# Side-chain substitutions in a minibinder against a CoA-binding domain

The target was a bacterial CoA-binding domain-containing protein, with this sequence: MENVAVVGASPNQDRYSNKAIRMLTEYKHTPIPVAPKHKEIEGKKVYQALEDIPEKIDTVTLYLGPARQKSIIKDIIKLAPKRIIFNPGTENKNVYDQFKQAGIDVVEACTLVLLKTNQY

The starting design was a 65-residue minibinder: MARLLARIIVDINPPGRFDYIANMLARHYVKQLRNRNPGITDAEEERLFEELAREVKREIRKLTQ

Modelled complex:
């Protein structure tokens, strides 16, 4: 059971980030949505900045393309999750060493597939 | 095992992503296997990855024909 920051969260149920929020809940994790515009997604409070999250975060799962990641790398490192998951289309190899040096495990994977295959 | 992975991939992802996700999942699985079995060499890891990825893609084709 983990606290999971879902970065790039969306209220659109067709989006993979929304599916991840619903599936993380189904698998007894606590998804914490992070997005710039919304107040609530799937009945959960949305945080607009990572530093506003009061819970200790175990995993960050990214649903942002590389261009949009630039401003949050330092914030993720401060959050000090055990793991960051780069979902398909979010890969940003240029930053992986920064996370590894901070003691954060870097995983390239589809979060939904990891959950469904019991590889999470 | 490859059949189960293929089913999950096809159920979750659009067709244009199948091969990409198959490779990604196969790599993840084999890295986890190596973590539990530290004697696995780089060459063995690569062979296991290629074999699993090929098998998963083969099972995907059976499901999508």
């Amino acid at each position: 059971m983990e606290n999971v920051a879902v970065v790039g969260a969306s209220p659109n149920q067709d989006r993979y980030s929304n599916k991840a929020i619903r599936m993380l809940t189904e698998y007894k994790h606590t998804p914490i949505p992070v997005a710039p515009k919304h107040k609530e997604i799937e009945g959960k409070k949305v945080y607009q900045a990572l530093e506003d999250i009061p819970e200790k975060i175990d995993t960050v799962t990214l649903y942002l393309g590389p261009a949009r990641q630039k401003s949050i790398i330092k914030d993720i490192i401060k959050l000090a999750p055990k793991r960051i998951i780069f979902n398909p289309g979010t890969e940003n190899k240029n930053v992986y060493d920064q996370f590894k040096q901070a003691g954060i495990d870097v995983v390239e994977a589809c979060t939904l597939v990891l959950l469904k295959t019991n590889q999470y | 095992m490859a059949r189960l992975l293929a089913r999950i991939i096809v159920d979750i992802n659009p067709p244009g992503r199948f091969d990409y996700i198959a490779n990604m999942l196969a790599r993840h699985y084999v890295k986890q296997l190596r973590n539990r079995n530290p004697g696995i060499t780089d060459a063995e890891e690569e062979r296991l990855f290629e074999e699993l990825a090929r098998e998963v893609k083969r099972e995907i084709r059976k499901l999508t024909q």

The site on the target combined helical residues (Y16, L112, V113, L114, K116 and T117), strand residues (F86, V107 and E108) and loop residues (P88, G89, E91, A109, C110 and Q119). The binder faced it with helix 1, helix 2 and the loop between them. All structures and judgments about binding here were predicted, not measured.

Each variant was made from the best design so far, called the parent sequence, and compared with it. Substitutions always refer to the binder.

## 1. H28E

Glutamate replaced H28 of helix 2, which rested against target L114. Taken alone, H28E was predicted to loosen binding, and it was set aside. The binder could no longer be placed on the target with confidence, perhaps because a carboxylate was a poor neighbour for a nonpolar leucine.

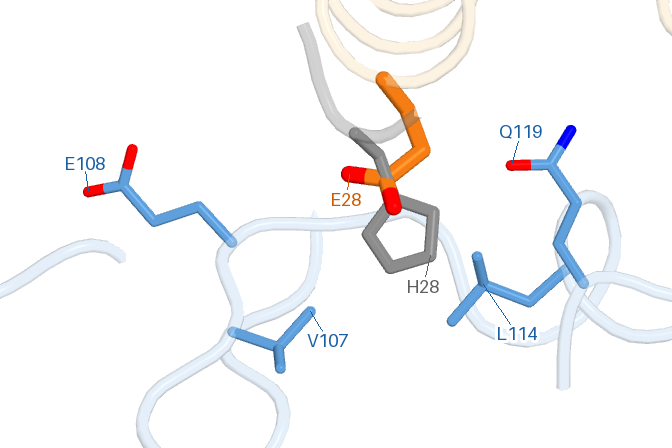
H28E is shown with the old side chain in gray, the new one in orange, and target V107, E108, L114 and Q119 in blue. Each close-up shows one of several predicted models, with close polar atoms joined by dashes; the text goes by what most predictions agree on, which may be fewer bonds.

## 2. Y20P

Y20, also in helix 2, lay against target P88 and hydrogen-bonded to target E91. With proline in its place, the binder was predicted to underperform the parent sequence. No reliable complex emerged. Proline lacks both the aromatic ring and the hydroxyl, and it may also have disturbed the helix.

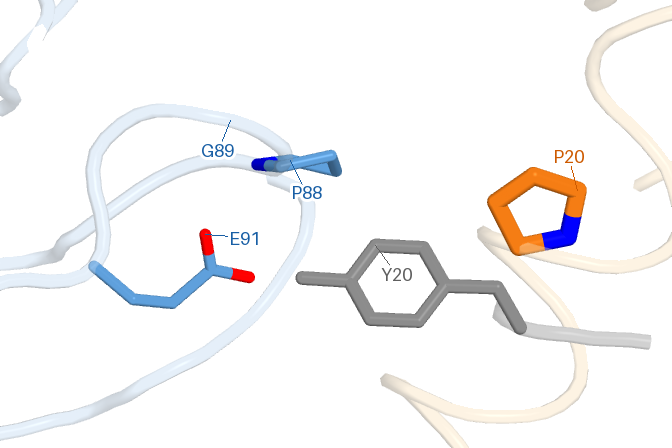
Y20P is shown with target P88, G89 and E91.

## 3. N13F

Phenylalanine replaced the loop residue N13, which only grazed target Y16, C110 and V113. Predicted binding after N13F was much stronger, and this variant became the parent sequence.

The new ring packed against target Y16 and C110, probably burying surface that the small amide had left open. Elsewhere, binder L4 gained contact with target T117 and binder M24 with target N87 and E91, while binder I12 lost target V113. Some of the benefit may therefore have come from a shift in the overall fit.

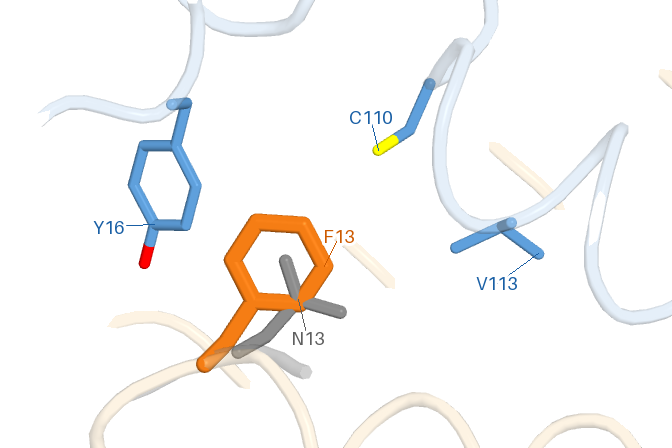
N13F is shown with target Y16, C110 and V113.

## 4. I8V

I8 in helix 1, which touched target V113 and K116 in the parent sequence, was shortened to valine. The variant's predicted affinity rose far above the parent's, and I8V was carried forward with N13F.

V8 kept both contacts and added target T117, while binder I12 regained target V113. Valine is branched and nonpolar like isoleucine but has one carbon fewer, which may have let the helix settle more snugly against the target.

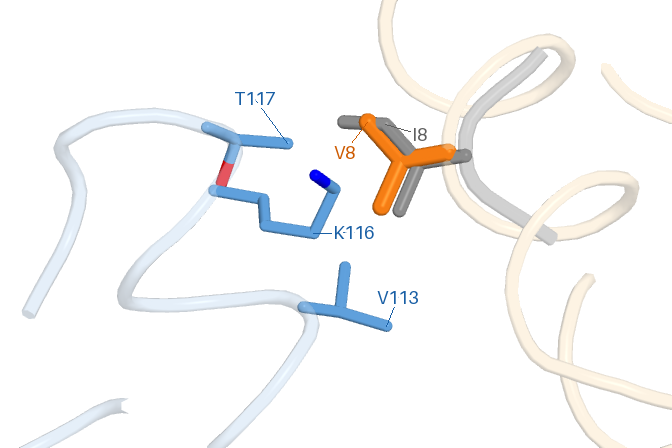
I8V is shown with target V113, K116 and T117.

## 5. M24N

Asparagine replaced M24 of helix 2, which lay across target P88, E91, E108 and A109. Against the parent sequence, M24N lost heavily on computed affinity. N24 merely brushed target E91 and E108, and binder L25 lost contact with target A109. A short polar side chain apparently could not fill the space occupied by the long, flexible methionine.

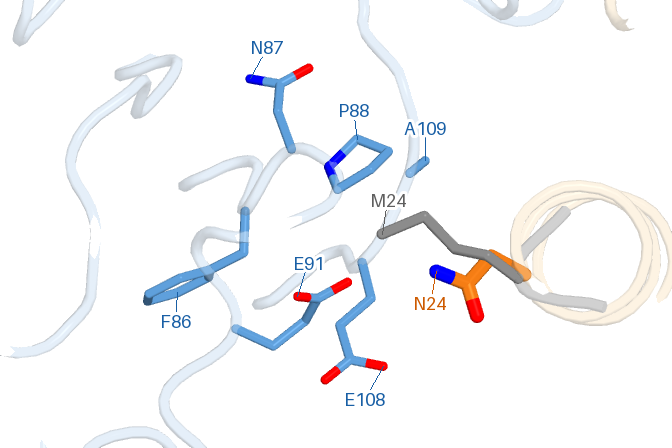
M24N is shown with target F86, N87, P88, E91, E108 and A109.

## 6. Y20A

In this parent sequence, Y20 leaned on target P88 and hydrogen-bonded to target E91 and the backbone of target G89. With alanine there, the design ranked far below the parent as a predicted binder. A20 made no consistent contact with the target, presumably because a methyl group offered neither the reach nor the hydrogen bonds of tyrosine.

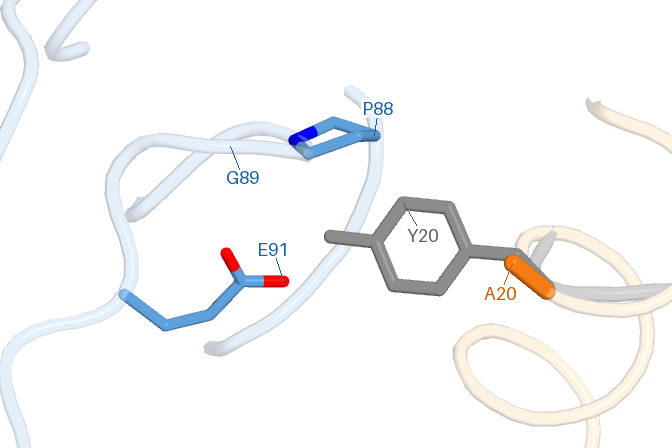
Y20A is shown with target P88, G89 and E91.

## 7. H28R

H28, now resting on target A109, was changed to arginine. On its own, this substitution was expected to make binding much less tight. The prediction gave no trustworthy placement of the binder. Since both charges had fared poorly here, the position seemed to suit a compact, largely neutral ring better than a flexible charged chain.

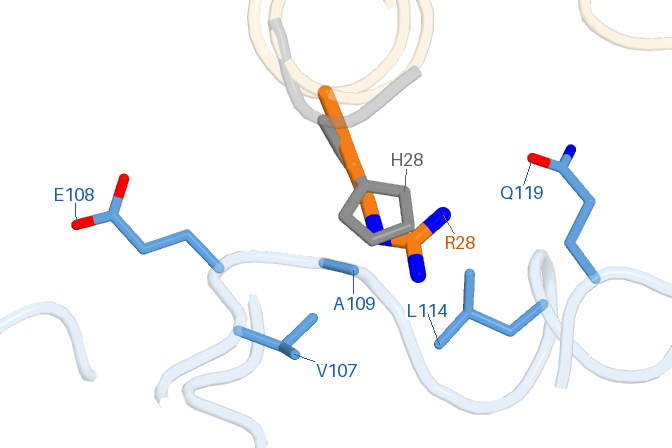
H28R is shown with target V107, E108, A109, L114 and Q119.

## 8. Y29Q

Glutamine replaced Y29 of helix 2, which lay against target Q119. With Y29Q in place, the binder roughly matched the parent sequence in predicted binding, and the substitution was not kept. Q29 formed a hydrogen bond to target Q119. Either this made up for the lost packing, or the position contributed little.

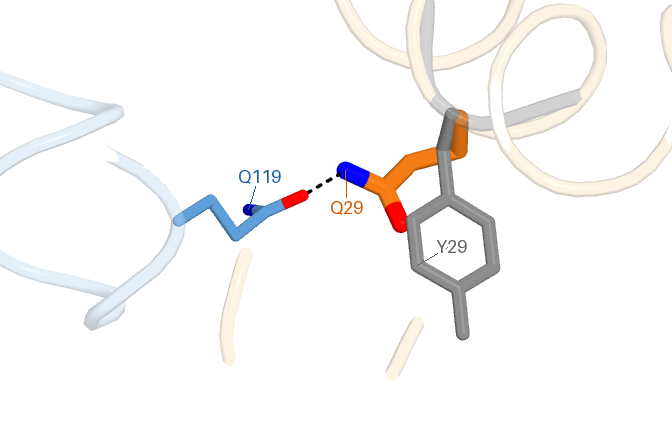
Y29Q is shown with target Q119.

## 9. L25K

L25 of helix 2, which sat against target A109 and V113, was changed to lysine. Modelled binding after L25K was much weaker. No dependable bound arrangement was found, plausibly because burying a charged amine against these nonpolar residues was too costly.

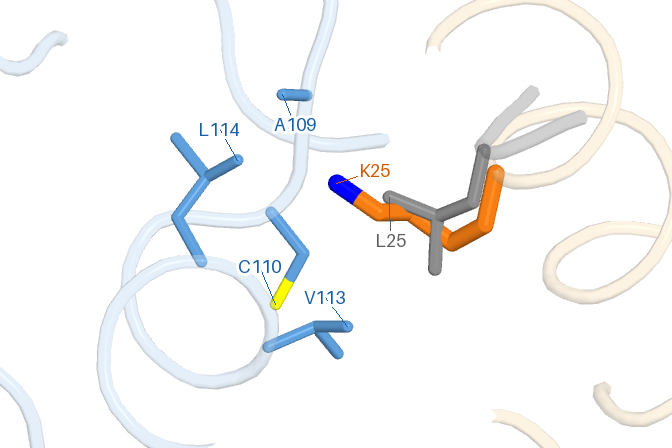
L25K is shown with target A109, C110, V113 and L114.

## 10. L5Q

Glutamine replaced L5 of helix 1, which by now made only glancing contact with target V113 and T117. The variant's expected affinity sank below that of the parent sequence. Q5 grazed target T117 and Q119, and binder I12 lost its packing against target V113 and K116. Despite its light contact, the leucine may have helped to position helix 1.

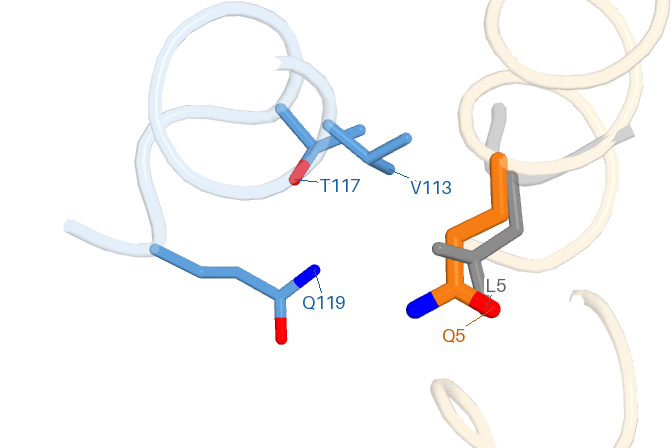
L5Q is shown with target V113, T117 and Q119.

## 11. F13L

The loop residue F13, which covered target Y16 and C110, was changed to leucine. Against the parent sequence, F13L lost by a wide margin on predicted affinity. L13 kept target Y16 but not C110, and binder I12 slipped off target V113. Hydrophobic character alone was apparently not enough, and the branched side chain may have fitted less well than a flat ring.

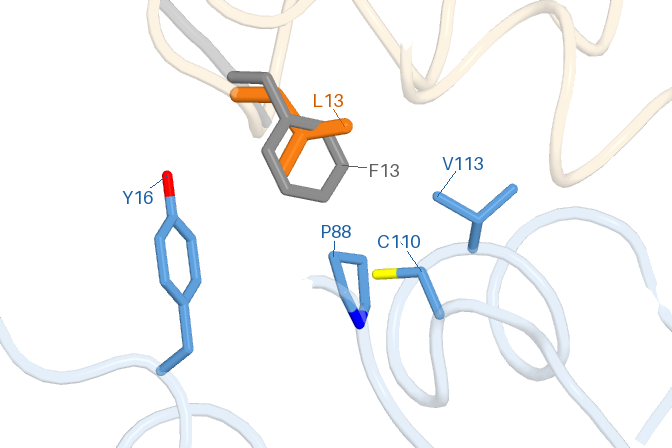
F13L is shown with target Y16, P88, C110 and V113.

## 12. I12G

I12, at the end of helix 1, packed against target L112, V113 and K116, while its backbone hydrogen-bonded to target Y16. With glycine there, the design was predicted to rank far below the parent sequence as a binder. Its position on the target became uncertain. Glycine retains the backbone groups, so the likely causes were lost side-chain packing and a more flexible helix end.

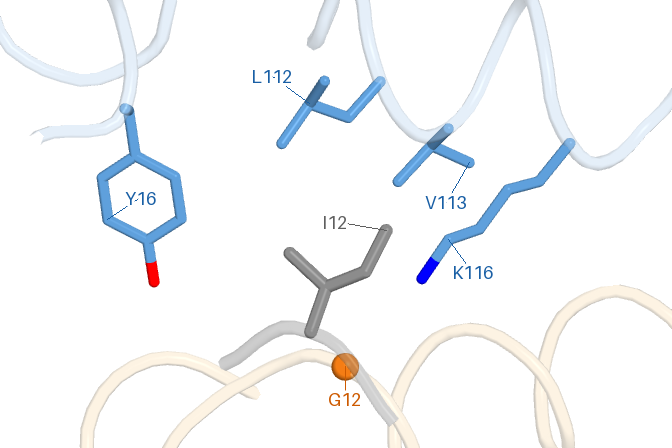
I12G is shown with target Y16, L112, V113 and K116.

## 13. F13Y

F13Y added a hydroxyl to the ring lying on target Y16 and C110. Taken alone, it was predicted to leave binding about as tight as before, and phenylalanine stayed. Y13 kept both contacts, and binder I21 and L25 each gained contact with target C110. The hydroxyl seemed to be tolerated, but the added contacts brought no clear advantage.

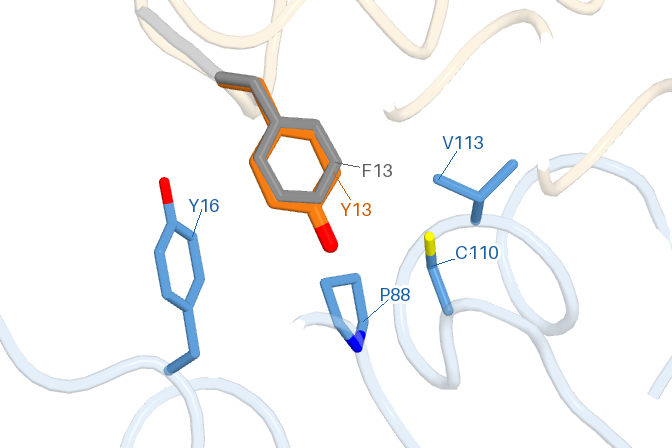
F13Y is shown with target Y16, P88, C110 and V113.

## 14. Y20E

Glutamate replaced Y20, the partner of target P88, G89 and E91. With Y20E in place, the binder fell short of the parent sequence in the prediction. The tyrosine's packing and hydrogen bonds were gone, and E20 brought a negative charge close to target E91, which probably repelled it.

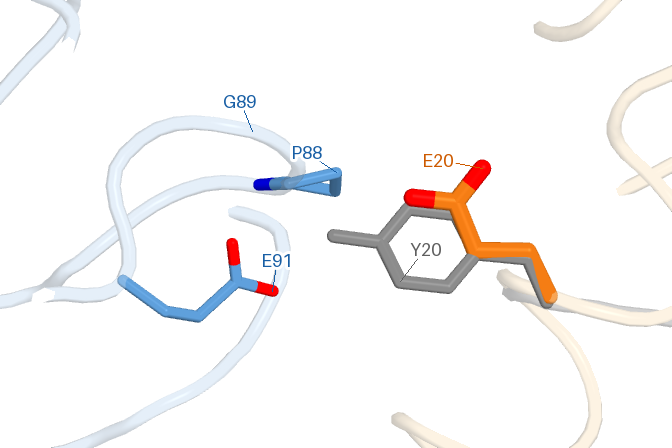
Y20E is shown with target P88, G89 and E91.

## 15. F13T

Threonine replaced F13, removing the ring that met target Y16 and C110. Computed binding after F13T was about the same, and the parent sequence was retained.

T13 only skimmed target Y16, while binder I12 lost target K116 and binder L25 lost target A109. These contacts did not explain why threonine held level when leucine had not, but the result argued against a strict need for an aromatic ring.

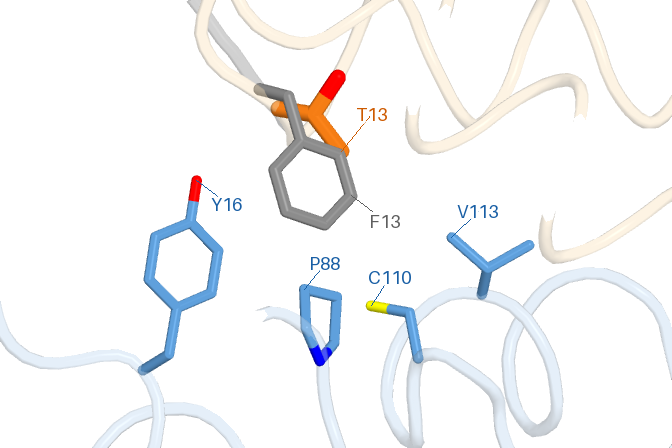
F13T is shown with target Y16, P88, C110 and V113.

## 16. Y20K

Y20, with its ring on target P88 and its hydrogen bonds to target G89 and E91, was changed to lysine. The variant's predicted affinity fell far below that of the parent sequence. K20 made only faint contact with target G89 and E91 and formed no salt bridge. A complementary charge seemed of little use without a well-formed interaction.

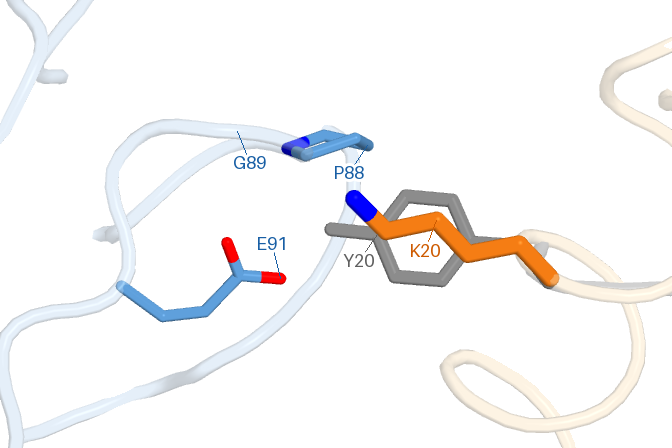
Y20K is shown with target P88, G89 and E91.

## 17. L25H

Histidine replaced L25, which contacted target A109 and V113. Against the parent sequence, L25H won on predicted affinity, and it was carried forward.

H25 kept both contacts, reached target C110 and L114, and hydrogen-bonded to the backbone of C110, although binder M24 lost target E91. Unlike lysine, histidine is mostly uncharged at neutral pH, which probably allowed it to pack in this nonpolar patch while satisfying a polar backbone group.

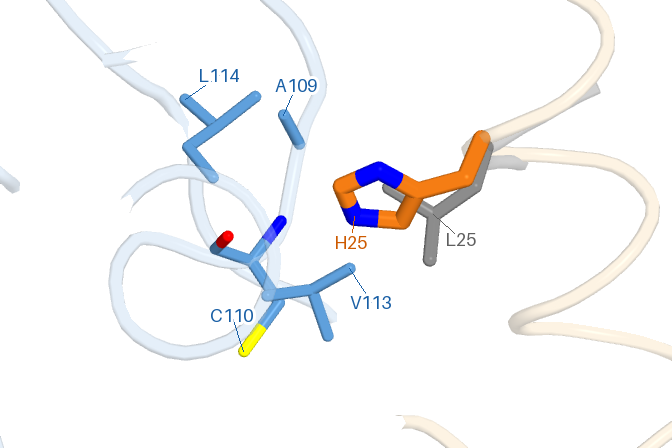
L25H is shown with target A109, C110, V113 and L114.

## 18. Y20R

Arginine replaced Y20, which still engaged target P88, G89 and E91 in the new parent sequence. With Y20R, the design ranked alongside the parent as a predicted binder, and tyrosine was kept.

R20 formed a salt bridge with target E91, which may have offset the lost tyrosine contacts. Arginine's longer reach and broad guanidinium group could explain its difference from lysine, though the two were tested in different parent sequences.

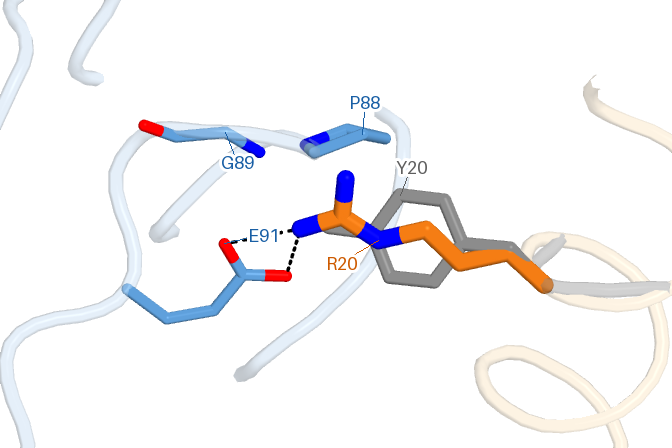
Y20R is shown with target P88, G89 and E91.

## The final design and the target's preferences

The best design, I8V+N13F+L25H, had a confidently modelled interface and ranked far above the start in predicted binding. Its sequence was: MARLLARVIVDIFPPGRFDYIANMHARHYVKQLRNRNPGITDAEEERLFEELAREVKREIRKLTQ

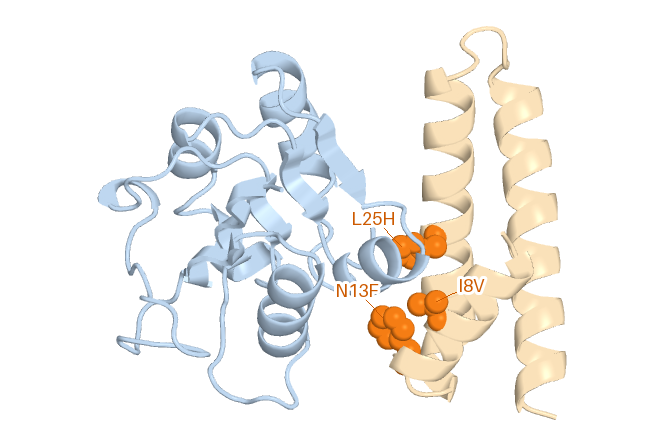
The whole final complex is shown with the target in pale blue, the binder in pale orange, and the side chains that differ from the start as orange spheres.

On binder helix 1, the predictions favored nonpolar side chains of the appropriate size: valine over isoleucine at position 8, against target V113, K116 and T117, and isoleucine at 12, against target Y16, L112, V113 and K116. Leucine was preferred to glutamine at 5. Binder L4 met target T117 and binder D11 formed a salt bridge with target K116, but neither was varied. At loop position 13, phenylalanine or tyrosine covered target Y16 and C110, although threonine did about as well.

On binder helix 2, the predictions favored a residue at 20 that could bond to target E91, either tyrosine or arginine, and a long nonpolar methionine at 24, across target P88, E108 and A109. Histidine suited position 25, where it combined packing with a hydrogen bond to the target backbone, and position 28, beside target A109 and L114. Position 29 accepted tyrosine or glutamine.

The choices the predictions disfavored were glycine at 12, asparagine or leucine at 13, alanine, proline, glutamate or lysine at 20, asparagine at 24, lysine at 25, and glutamate or arginine at 28.